Researcher: The target is a DUF2195 family protein from Vibrio, and the binder is a minibinder. Everything we discuss, the structures as well as the effects on binding, comes from computer prediction and not from laboratory measurement.
Target sequence: MNNRMWRLSVISALSLLSFGLSASSLSVKLINDENRLDLNIEVHQMNTWQATAKSDCTYYSKVTENYSDRDKTFVSGYLLQARLSCVHGEHNSDYYLLPELFLSKNGKAAVSFGDDDSVTFHYEVSLS
Starting binder sequence: ERISSSPEFLSLYGTFEKGGKTYPVNLVARRKSKKKNRKTKALLVNGNKSSSFSKELRKDILEDYLEYAEDDEEAREIIEELLEELQ

Here is the predicted structure of the unmutated complex.
Amino acid sequence: MNNRMWRLSVISALSLLSFGLSASSLSVKLINDENRLDLNIEVHQMNTWQATAKSDCTYYSKVTENYSDRDKTFVSGYLLQARLSCVHGEHNSDYYLLPELFLSKNGKAAVSFGDDDSVTFHYEVSLS
Amino acid sequence: ERISSSPEFLSLYGTFEKGGKTYPVNLVARRKSKKKNRKTKALLVNGNKSSSFSKELRKDILEDYLEYAEDDEEAREIIEELLEELQ
Repeated sequence: MNNRMWRLSVISALSLLSFGLSASSLSVKLINDENRLDLNIEVHQMNTWQATAKSDCTYYSKVTENYSDRDKTFVSGYLLQARLSCVHGEHNSDYYLLPELFLSKNGKAAVSFGDDDSVTFHYEVSLS
Repeated sequence: ERISSSPEFLSLYGTFEKGGKTYPVNLVARRKSKKKNRKTKALLVNGNKSSSFSKELRKDILEDYLEYAEDDEEAREIIEELLEELQ
């Protein structure tokens, strides 16, 4: 075996060791009646629920790769599923099922709903 | 799945193809509101509010999604309201 084969093996090993350093970054801004959150999340693994805690809340997210029906090797987009659990007071917690959002690579989406003169729900995400 | 439902939100999502390009599309509706005359529906094309896109594009997307939501009466009502707003 020559030195080039050894170097390729080392590169492969380093790639395996980098699993926890892959990849996508998820930026989240969430405002609802009782909570305001601004998060930057490292997505370590696709298709897996992960939890990110901030203040009295925990944001649970799962990013799923969506493949083209015509070409199963082509990722046509990413589905973000998310839930929010917040503790309010001694024995109260609230659990929010957030709307699912479909994103392109390096894309973003934002949804705002509100009363006449104010925003009562804002959910903005960016995947990079 | 292209239709997602929860107690507070209805979400339809998928792709739309035009001119050989594929766009992510999200239709998000908030269910019951405590007050009337509230904004409760949003159509996003490529992550942007749909109002930045032509009426023809918005109509094409909504008509495609109407077929898609054929068996979901609540989803159909939401889509039909958006189509009426387009005139």
The first candidate is F9R. F9 sits on the binder's second strand. What happens when that aromatic ring becomes a long, positively charged side chain?

Modeller: F9R is predicted to be strongly damaging, so the working design stays as it was. In that design, F9 packs against the target's P99, F113 and F121, a mostly aromatic, greasy patch. With arginine there, the model no longer places the binder on the target with any confidence, so there are no new contacts to trust. A likely reason is that a charged group is a poor replacement for an aromatic ring on such a hydrophobic surface.

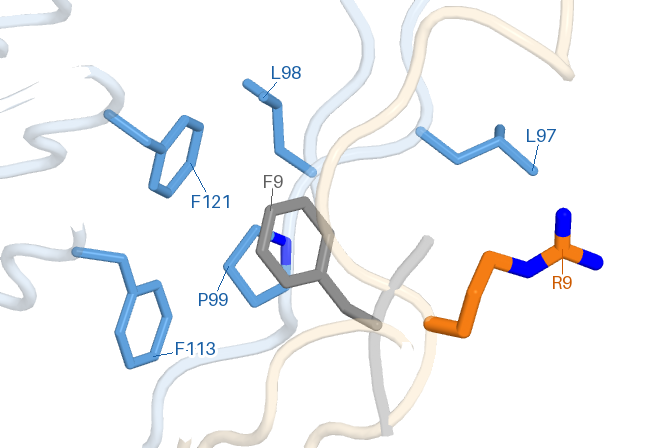
Close-up of F9R laid onto the earlier design's pose, with the old side chain in gray, the new one in orange and target residues L97, L98, P99, F113 and F121 in blue. The close-ups each come from a single predicted structure, whose polar contacts are dashed; the description keeps to bonds found in a majority of the models.

Researcher: Next is A42L, on the fourth strand of the binder. It swaps a very small hydrophobic side chain for a larger one. Does the extra bulk find a use?

Modeller: This edit is predicted to impair binding, and A42 is kept. The alanine rests on the target's F113, whereas the leucine has no lasting contact with the target. The whole pose shifts: binder Y13 gains a hydrogen bond to target E100 and K41 moves onto F113, but P24 loses S104 and R38 loses D115. Perhaps the larger side chain doesn't fit where alanine did. The new contacts elsewhere evidently don't make up for the change.

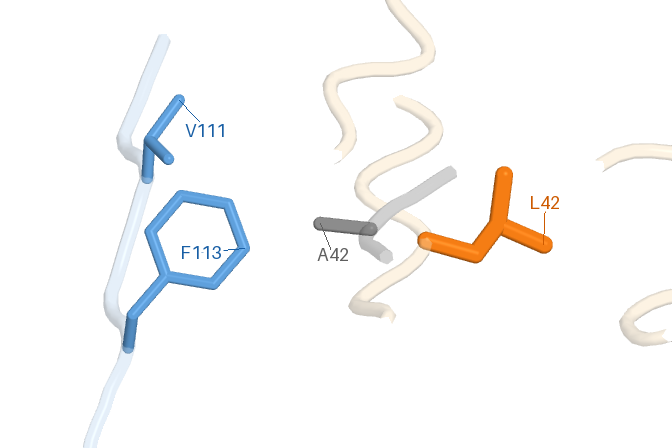
Close-up of A42L beside target residues V111 and F113.

Researcher: The following candidate is K39E, in the loop just before that fourth strand. It reverses the charge from positive to negative. What does the target make of it?

Modeller: K39E is predicted to be tolerated, with binding about the same, and the working design keeps its lysine. Both the lysine and the glutamate only graze the target's S112, F113 and G114. Binder L44 picks up a contact with target V111, with no clear benefit. The charge probably matters little here because neither side chain engages the target firmly.

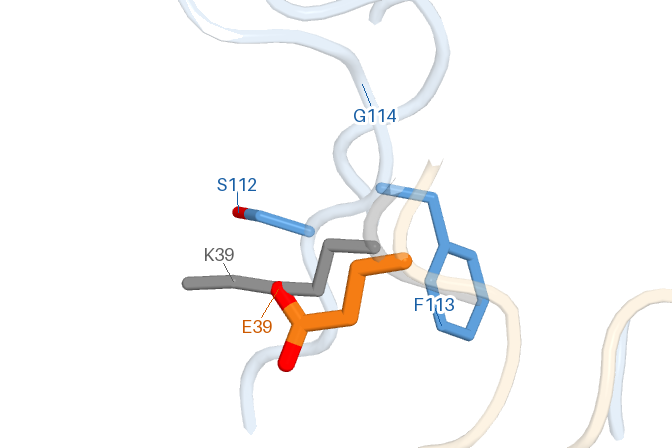
Close-up of K39E near target residues S112, F113 and G114.

Researcher: Now V28D, on the third strand. The side chain stays fairly small but goes from hydrophobic to negatively charged. How does that fare?

Modeller: Binding is predicted to be severely impaired, so V28 remains. The valine packs on the target's P99, V111 and F113, a hydrophobic trio. Once aspartate replaces it, the prediction offers no trustworthy placement of the binder. The likeliest explanation is that a negative charge is costly among greasy neighbours that give it no partner.

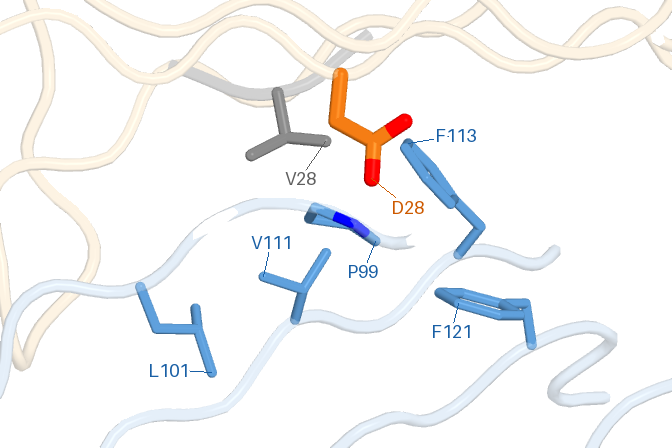
Close-up of V28D with target residues P99, L101, V111, F113 and F121.

Researcher: S4K comes next, on the binder's first strand. S4 hydrogen-bonds to the target's E100 and packs against it. Could a lysine take over, given its opposite charge to that glutamate?

Modeller: S4K is predicted to be tolerated, neither helping nor hurting noticeably, and S4 is retained. The lysine doesn't settle into a lasting contact, so the expected attraction to E100 isn't seen in the model. The pose shifts too. S11 of the binder now packs on E100, while S6 loses L97, T15 loses F102 and P24 loses S104. The contacts don't explain why so many losses leave the predicted binding level.

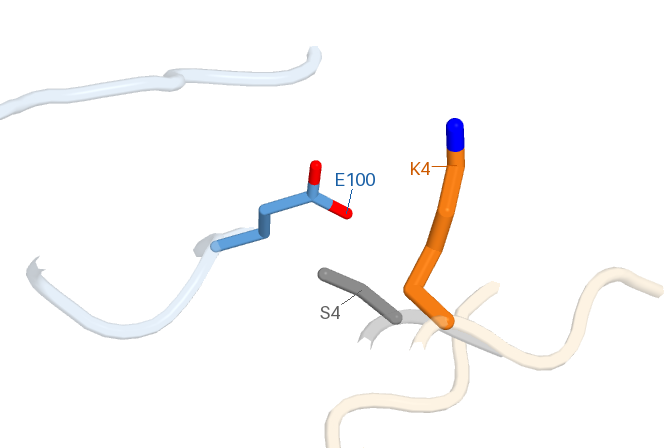
Close-up of S4K beside target residue E100.

Researcher: Let's return to position 9 with F9M. Methionine is hydrophobic and flexible, but it has no ring. Is greasiness enough?

Modeller: F9M is predicted to be damaging, though less so than F9R, and the phenylalanine stays. Methionine still reaches the same target residues, P99, F113 and F121. The pose shifts around it: binder S11 gains P99, the backbones of binder K39 and target G114 form a hydrogen bond, and R38 lets go of D115. Since the local contacts survive, the loss may come from swapping a flat aromatic ring for a flexible chain beside two phenylalanines.

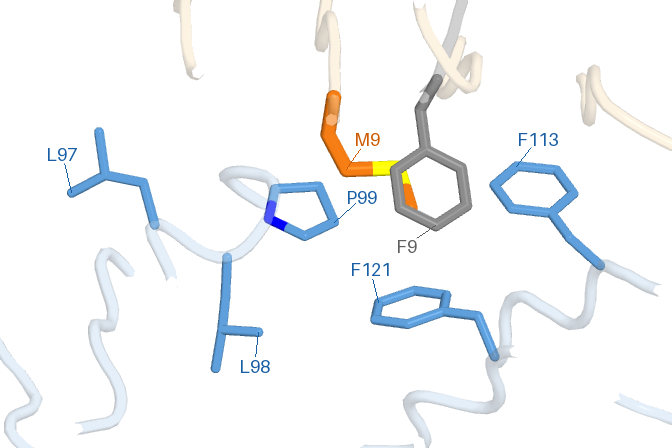
Close-up of F9M with target residues L97, L98, P99, F113 and F121.

Researcher: R2Q is the next candidate, near the start of the binder in a loop. It removes a positive charge and keeps a polar side chain. Does the target notice?

Modeller: The edit is predicted to be neutral, so nothing is carried forward. R2 has no lasting contact with the target in the working design, and Q2 has none either. With no contact to lose, the change in charge seems to count for little.

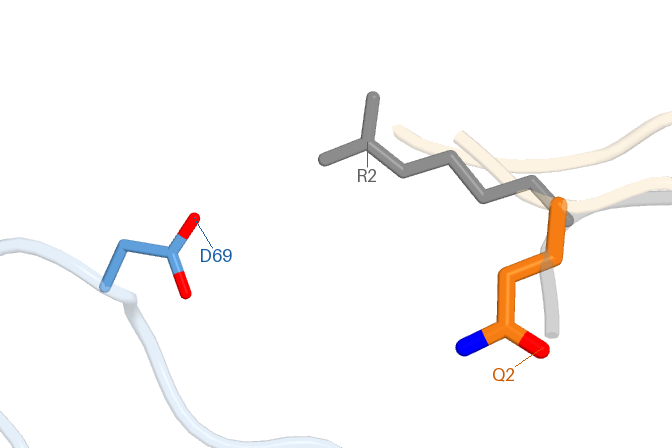
Close-up of R2Q, with target residue D69 drawn.

Researcher: What about R30N on the third strand? R30 packs on the target's F113 and hydrogen-bonds to T120. Asparagine is also polar, but shorter and uncharged.

Modeller: R30N is predicted to impair binding, and the arginine is kept. Asparagine still touches F113 but no longer bonds to T120. Elsewhere, binder A42 loses its packing on F113, while K39 and target G114 gain a hydrogen bond between their backbones. It seems that the shorter side chain can't do both of arginine's jobs, covering the ring and reaching the threonine.

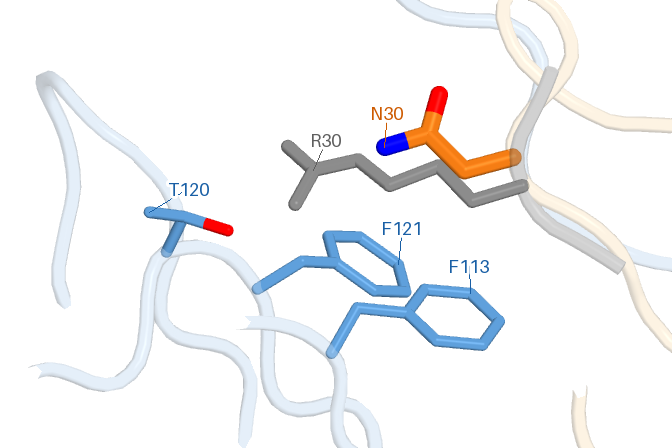
Close-up of R30N with target residues F113, T120 and F121.

Researcher: One more at position 9: F9L. Leucine is compact, branched and firmly hydrophobic. Does it suit the patch formed by P99, F113 and F121?

Modeller: F9L is predicted to be damaging, and F9 holds its place. Like methionine, leucine still packs on all of those target residues. Around it, S11 gains P99, Y13 gains E100 and T15 gains V75, but S4 loses its hydrogen bond to E100, R38 loses D115 and A42 loses F113. Taken with the arginine and methionine candidates, this suggests that the site favors an aromatic ring and not just any hydrophobic side chain.

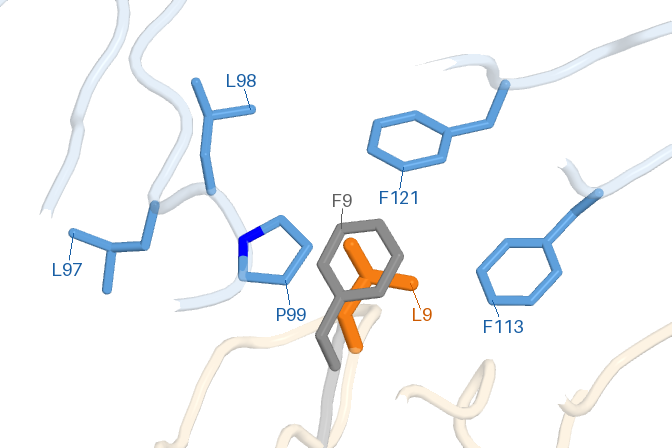
Close-up of F9L with target residues L97, L98, P99, F113 and F121.

Researcher: Back to position 28, with V28W. If the surroundings are greasy, would a large aromatic side chain cover more of them?

Modeller: No, V28W is predicted to be strongly damaging, and valine remains in the working design. The valine's contacts with target P99, V111 and F113 can't be compared with new ones, because the model has no reliable placement for the tryptophan version. Tryptophan is hydrophobic enough, so size is the likelier problem: the space that holds a valine may have no room for a double ring.

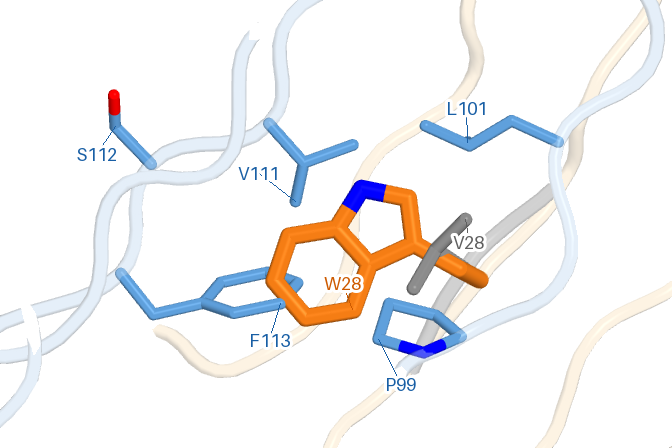
Close-up of V28W laid onto the earlier design's pose, with target residues P99, L101, V111, S112 and F113.

Researcher: Then consider V28Y, which is aromatic but smaller than tryptophan and carries a hydroxyl. Is that a workable compromise?

Modeller: It is also predicted to impair binding severely, so V28 survives again. As with the other edits here, confidence in the binder's position is lost. Aspartate put a charge in this spot, and tryptophan and tyrosine put bulk there. The simplest reading is that the site wants a side chain that is both small and hydrophobic.

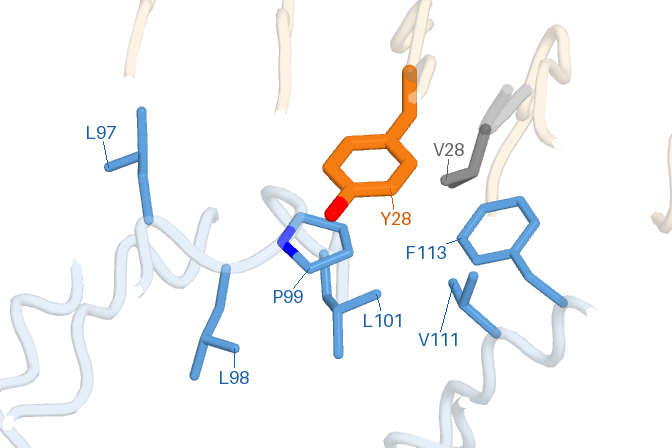
Close-up of V28Y with target residues L97, L98, P99, L101, V111 and F113.

Researcher: K41V is next, on the fourth strand beside A42. It trades a long charged side chain for a short hydrophobic one. Does F113 of the target respond?

Modeller: K41V is predicted to be tolerated, with no real change, and K41 stays. The lysine has only a glancing contact with F113, and so does the valine. Since neither leans on the target, the swap from charged to hydrophobic probably has little to act on.

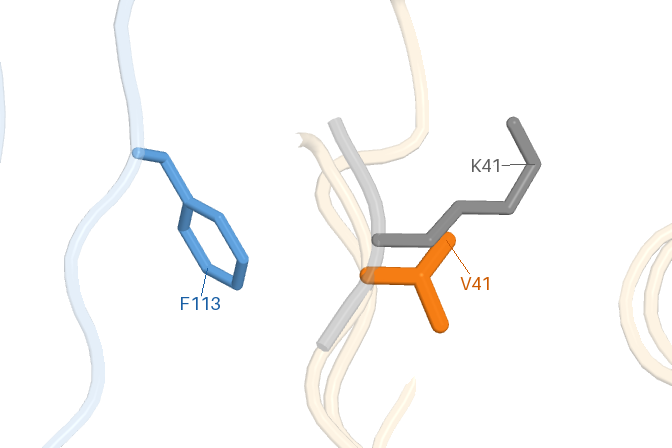
Close-up of K41V beside target residue F113.

Researcher: G47Q puts a side chain where there was none. G47 lies in a loop and lightly brushes the target's K108, A109 and A110. Can glutamine make more of the position?

Modeller: It makes new contacts, yet the edit is predicted to leave binding about the same, and the glycine is kept. In the model, the glutamine side chain hydrogen-bonds to the backbone of target F102 and packs on L103. The contacts alone don't show why this brings no gain. One possibility is that a flexible side chain gives up freedom when it is held in place.

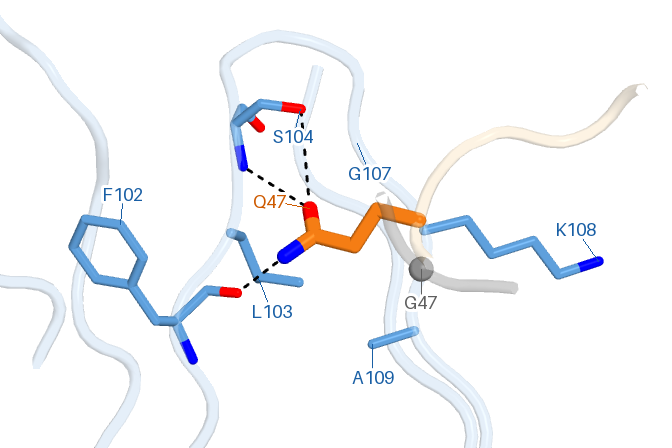
Close-up of G47Q with target residues F102, L103, S104, G107, K108 and A109.

Researcher: Y13F is a subtle one, on the second strand. It keeps the ring and removes only the hydroxyl. Y13 packs on the target's L79 and F102, so is the ring sufficient?

Modeller: Apparently not: Y13F is predicted to be damaging, and the tyrosine stays. The phenylalanine keeps L79 but trades F102 for Y67. Binder P24 also loses S104, while S11 gains packing on E100, N26 gains a hydrogen bond to E100's backbone, and K39 pairs with G114 through their backbones. As only the hydroxyl was removed, that polar group seems to matter, although the working design shows no hydrogen bond from it to the target.

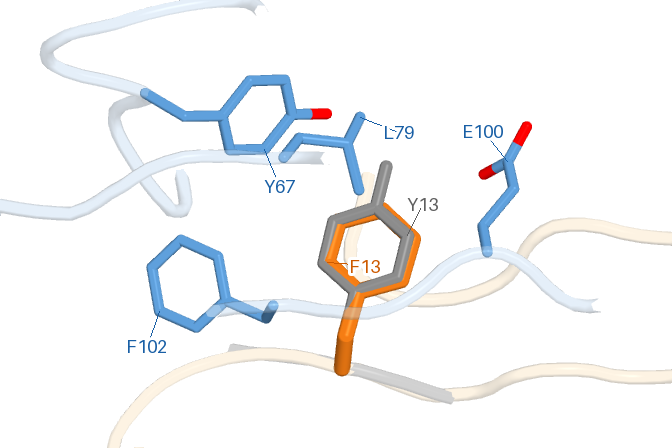
Close-up of Y13F with target residues Y67, L79, E100 and F102.

Researcher: Now P24F, on the third strand. The proline packs on target F102, L103 and S104. What would a larger, aromatic side chain do there?

Modeller: P24F is predicted to be advantageous, and it is carried forward, so the working design now has F24. The phenylalanine keeps all of the proline's contacts and adds V75 and G77 of the target. T15 loses F102 and R38 loses D115, but the balance is still favorable. The gain probably comes from the ring covering more of the target's surface than proline could.

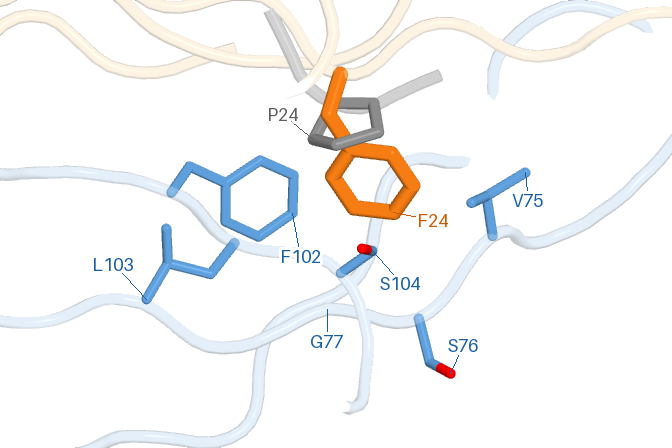
Close-up of P24F with target residues V75, S76, G77, F102, L103 and S104.

Researcher: With F24 in place, the next candidate is N26Y, on the same strand. N26 packs on the target's L101 and F102, and its side chain hydrogen-bonds to F102's backbone. Would another aromatic help?

Modeller: N26Y is predicted to be strongly damaging, so N26 stays alongside F24. The model can't position this version confidently, which leaves no new contacts to read. Tyrosine is much bulkier than asparagine and lacks its amide group. Either difference could be to blame, and this candidate can't separate them.

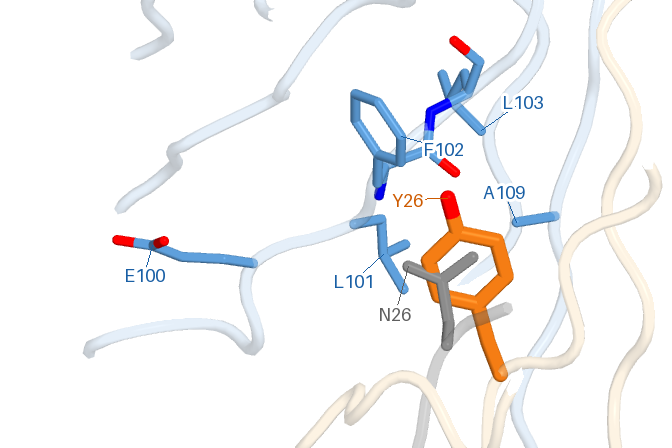
Close-up of N26Y laid onto the earlier design's pose, with target residues E100, L101, F102, L103 and A109.

Researcher: T40Q moves to the fourth strand, where T40 only skims the target's F113. Glutamine is longer and has an amide. Does the extra reach matter?

Modeller: T40Q is predicted to improve binding, and it joins P24F in the working design. The glutamine packs properly on F113, and its side chain forms a hydrogen bond to the backbone of target G114. A longer polar side chain seems able to do two things here that threonine was too short for.

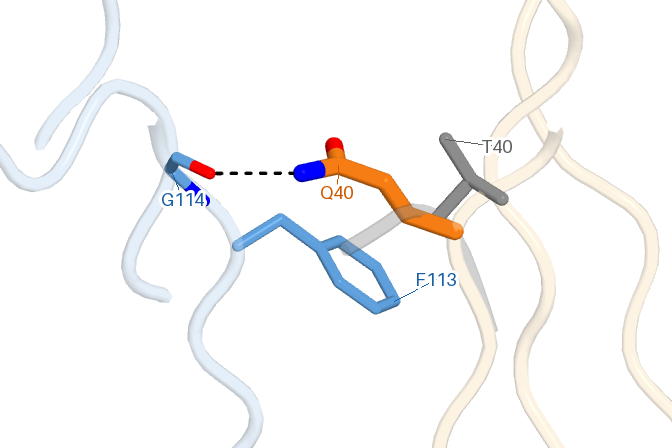
Close-up of T40Q with target residues F113 and G114.

Researcher: The next candidate revisits N26 with N26A, this time removing the amide without adding bulk. Does the small side chain get by?

Modeller: No, N26A is predicted to be strongly damaging, and the asparagine is kept. The alanine has no lasting contact with the target, so the packing on L101 and F102 and the bond to F102's backbone all go. Nearby, P7 and F9 move onto L97, and F9 also reaches L98, while S4 loses its packing on E100, S6 loses L97 and R30 loses F113. Since both a bulky and a tiny replacement fail in the predictions, asparagine's own amide is probably what counts.

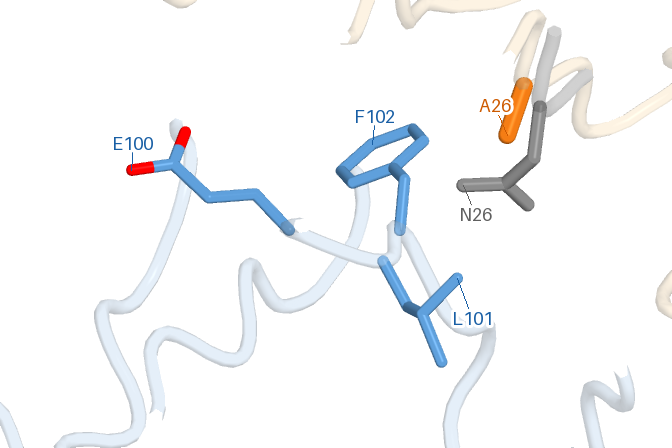
Close-up of N26A with target residues E100, L101 and F102.

Researcher: That was the last candidate. Where does the working design end up?

Modeller: The best design overall is the start plus P24F/T40Q, and it is predicted to bind far better than the start.
Final binder sequence: ERISSSPEFLSLYGTFEKGGKTYFVNLVARRKSKKKNRKQKALLVNGNKSSSFSKELRKDILEDYLEYAEDDEEAREIIEELLEELQ

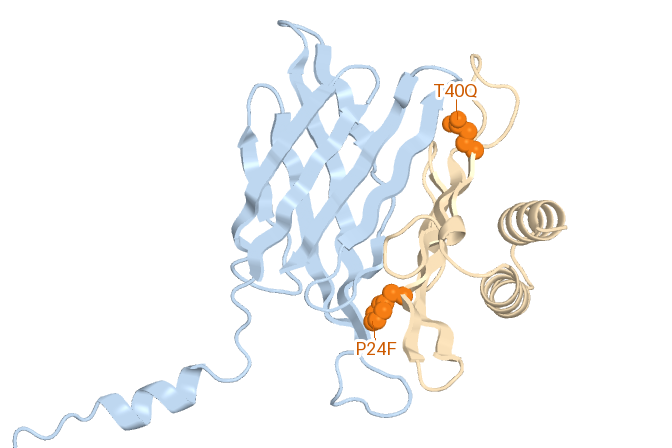
The whole final complex, with the target in pale blue, the binder in pale orange and the side chains that differ from the start, F24 and Q40, as orange spheres.

Researcher: So what does this target want from a binder?

Modeller: The predictions favor a mostly hydrophobic face with a few well-placed polar groups. At its centre, F9 covers the target's P99, F113 and F121, and an aromatic ring is preferred there: leucine and methionine make the same contacts but are predicted to be worse, and arginine worse still. V28 needs to stay small and hydrophobic against P99, V111 and F113, so avoid charge or large rings.

Along the target's F102 to S104 stretch, position 24 favors a broad aromatic side chain, while N26 should keep its amide for F102's backbone. Y13 does best with its hydroxyl, for reasons the contacts leave open.

Around F113, longer polar side chains pay off at the edges: R30, which also bonds to T120, and Q40, which also bonds to G114's backbone. A42 is better left small, though leucine is the only alternative tried.

Positions 2, 4, 39, 41 and 47 each accept the one edit tried there, so they look like places to adjust other properties. S4 and G47 carry a caution: their contacts changed while the predicted binding did not, so a contact gained or lost in a model is a clue to binding, not proof of it.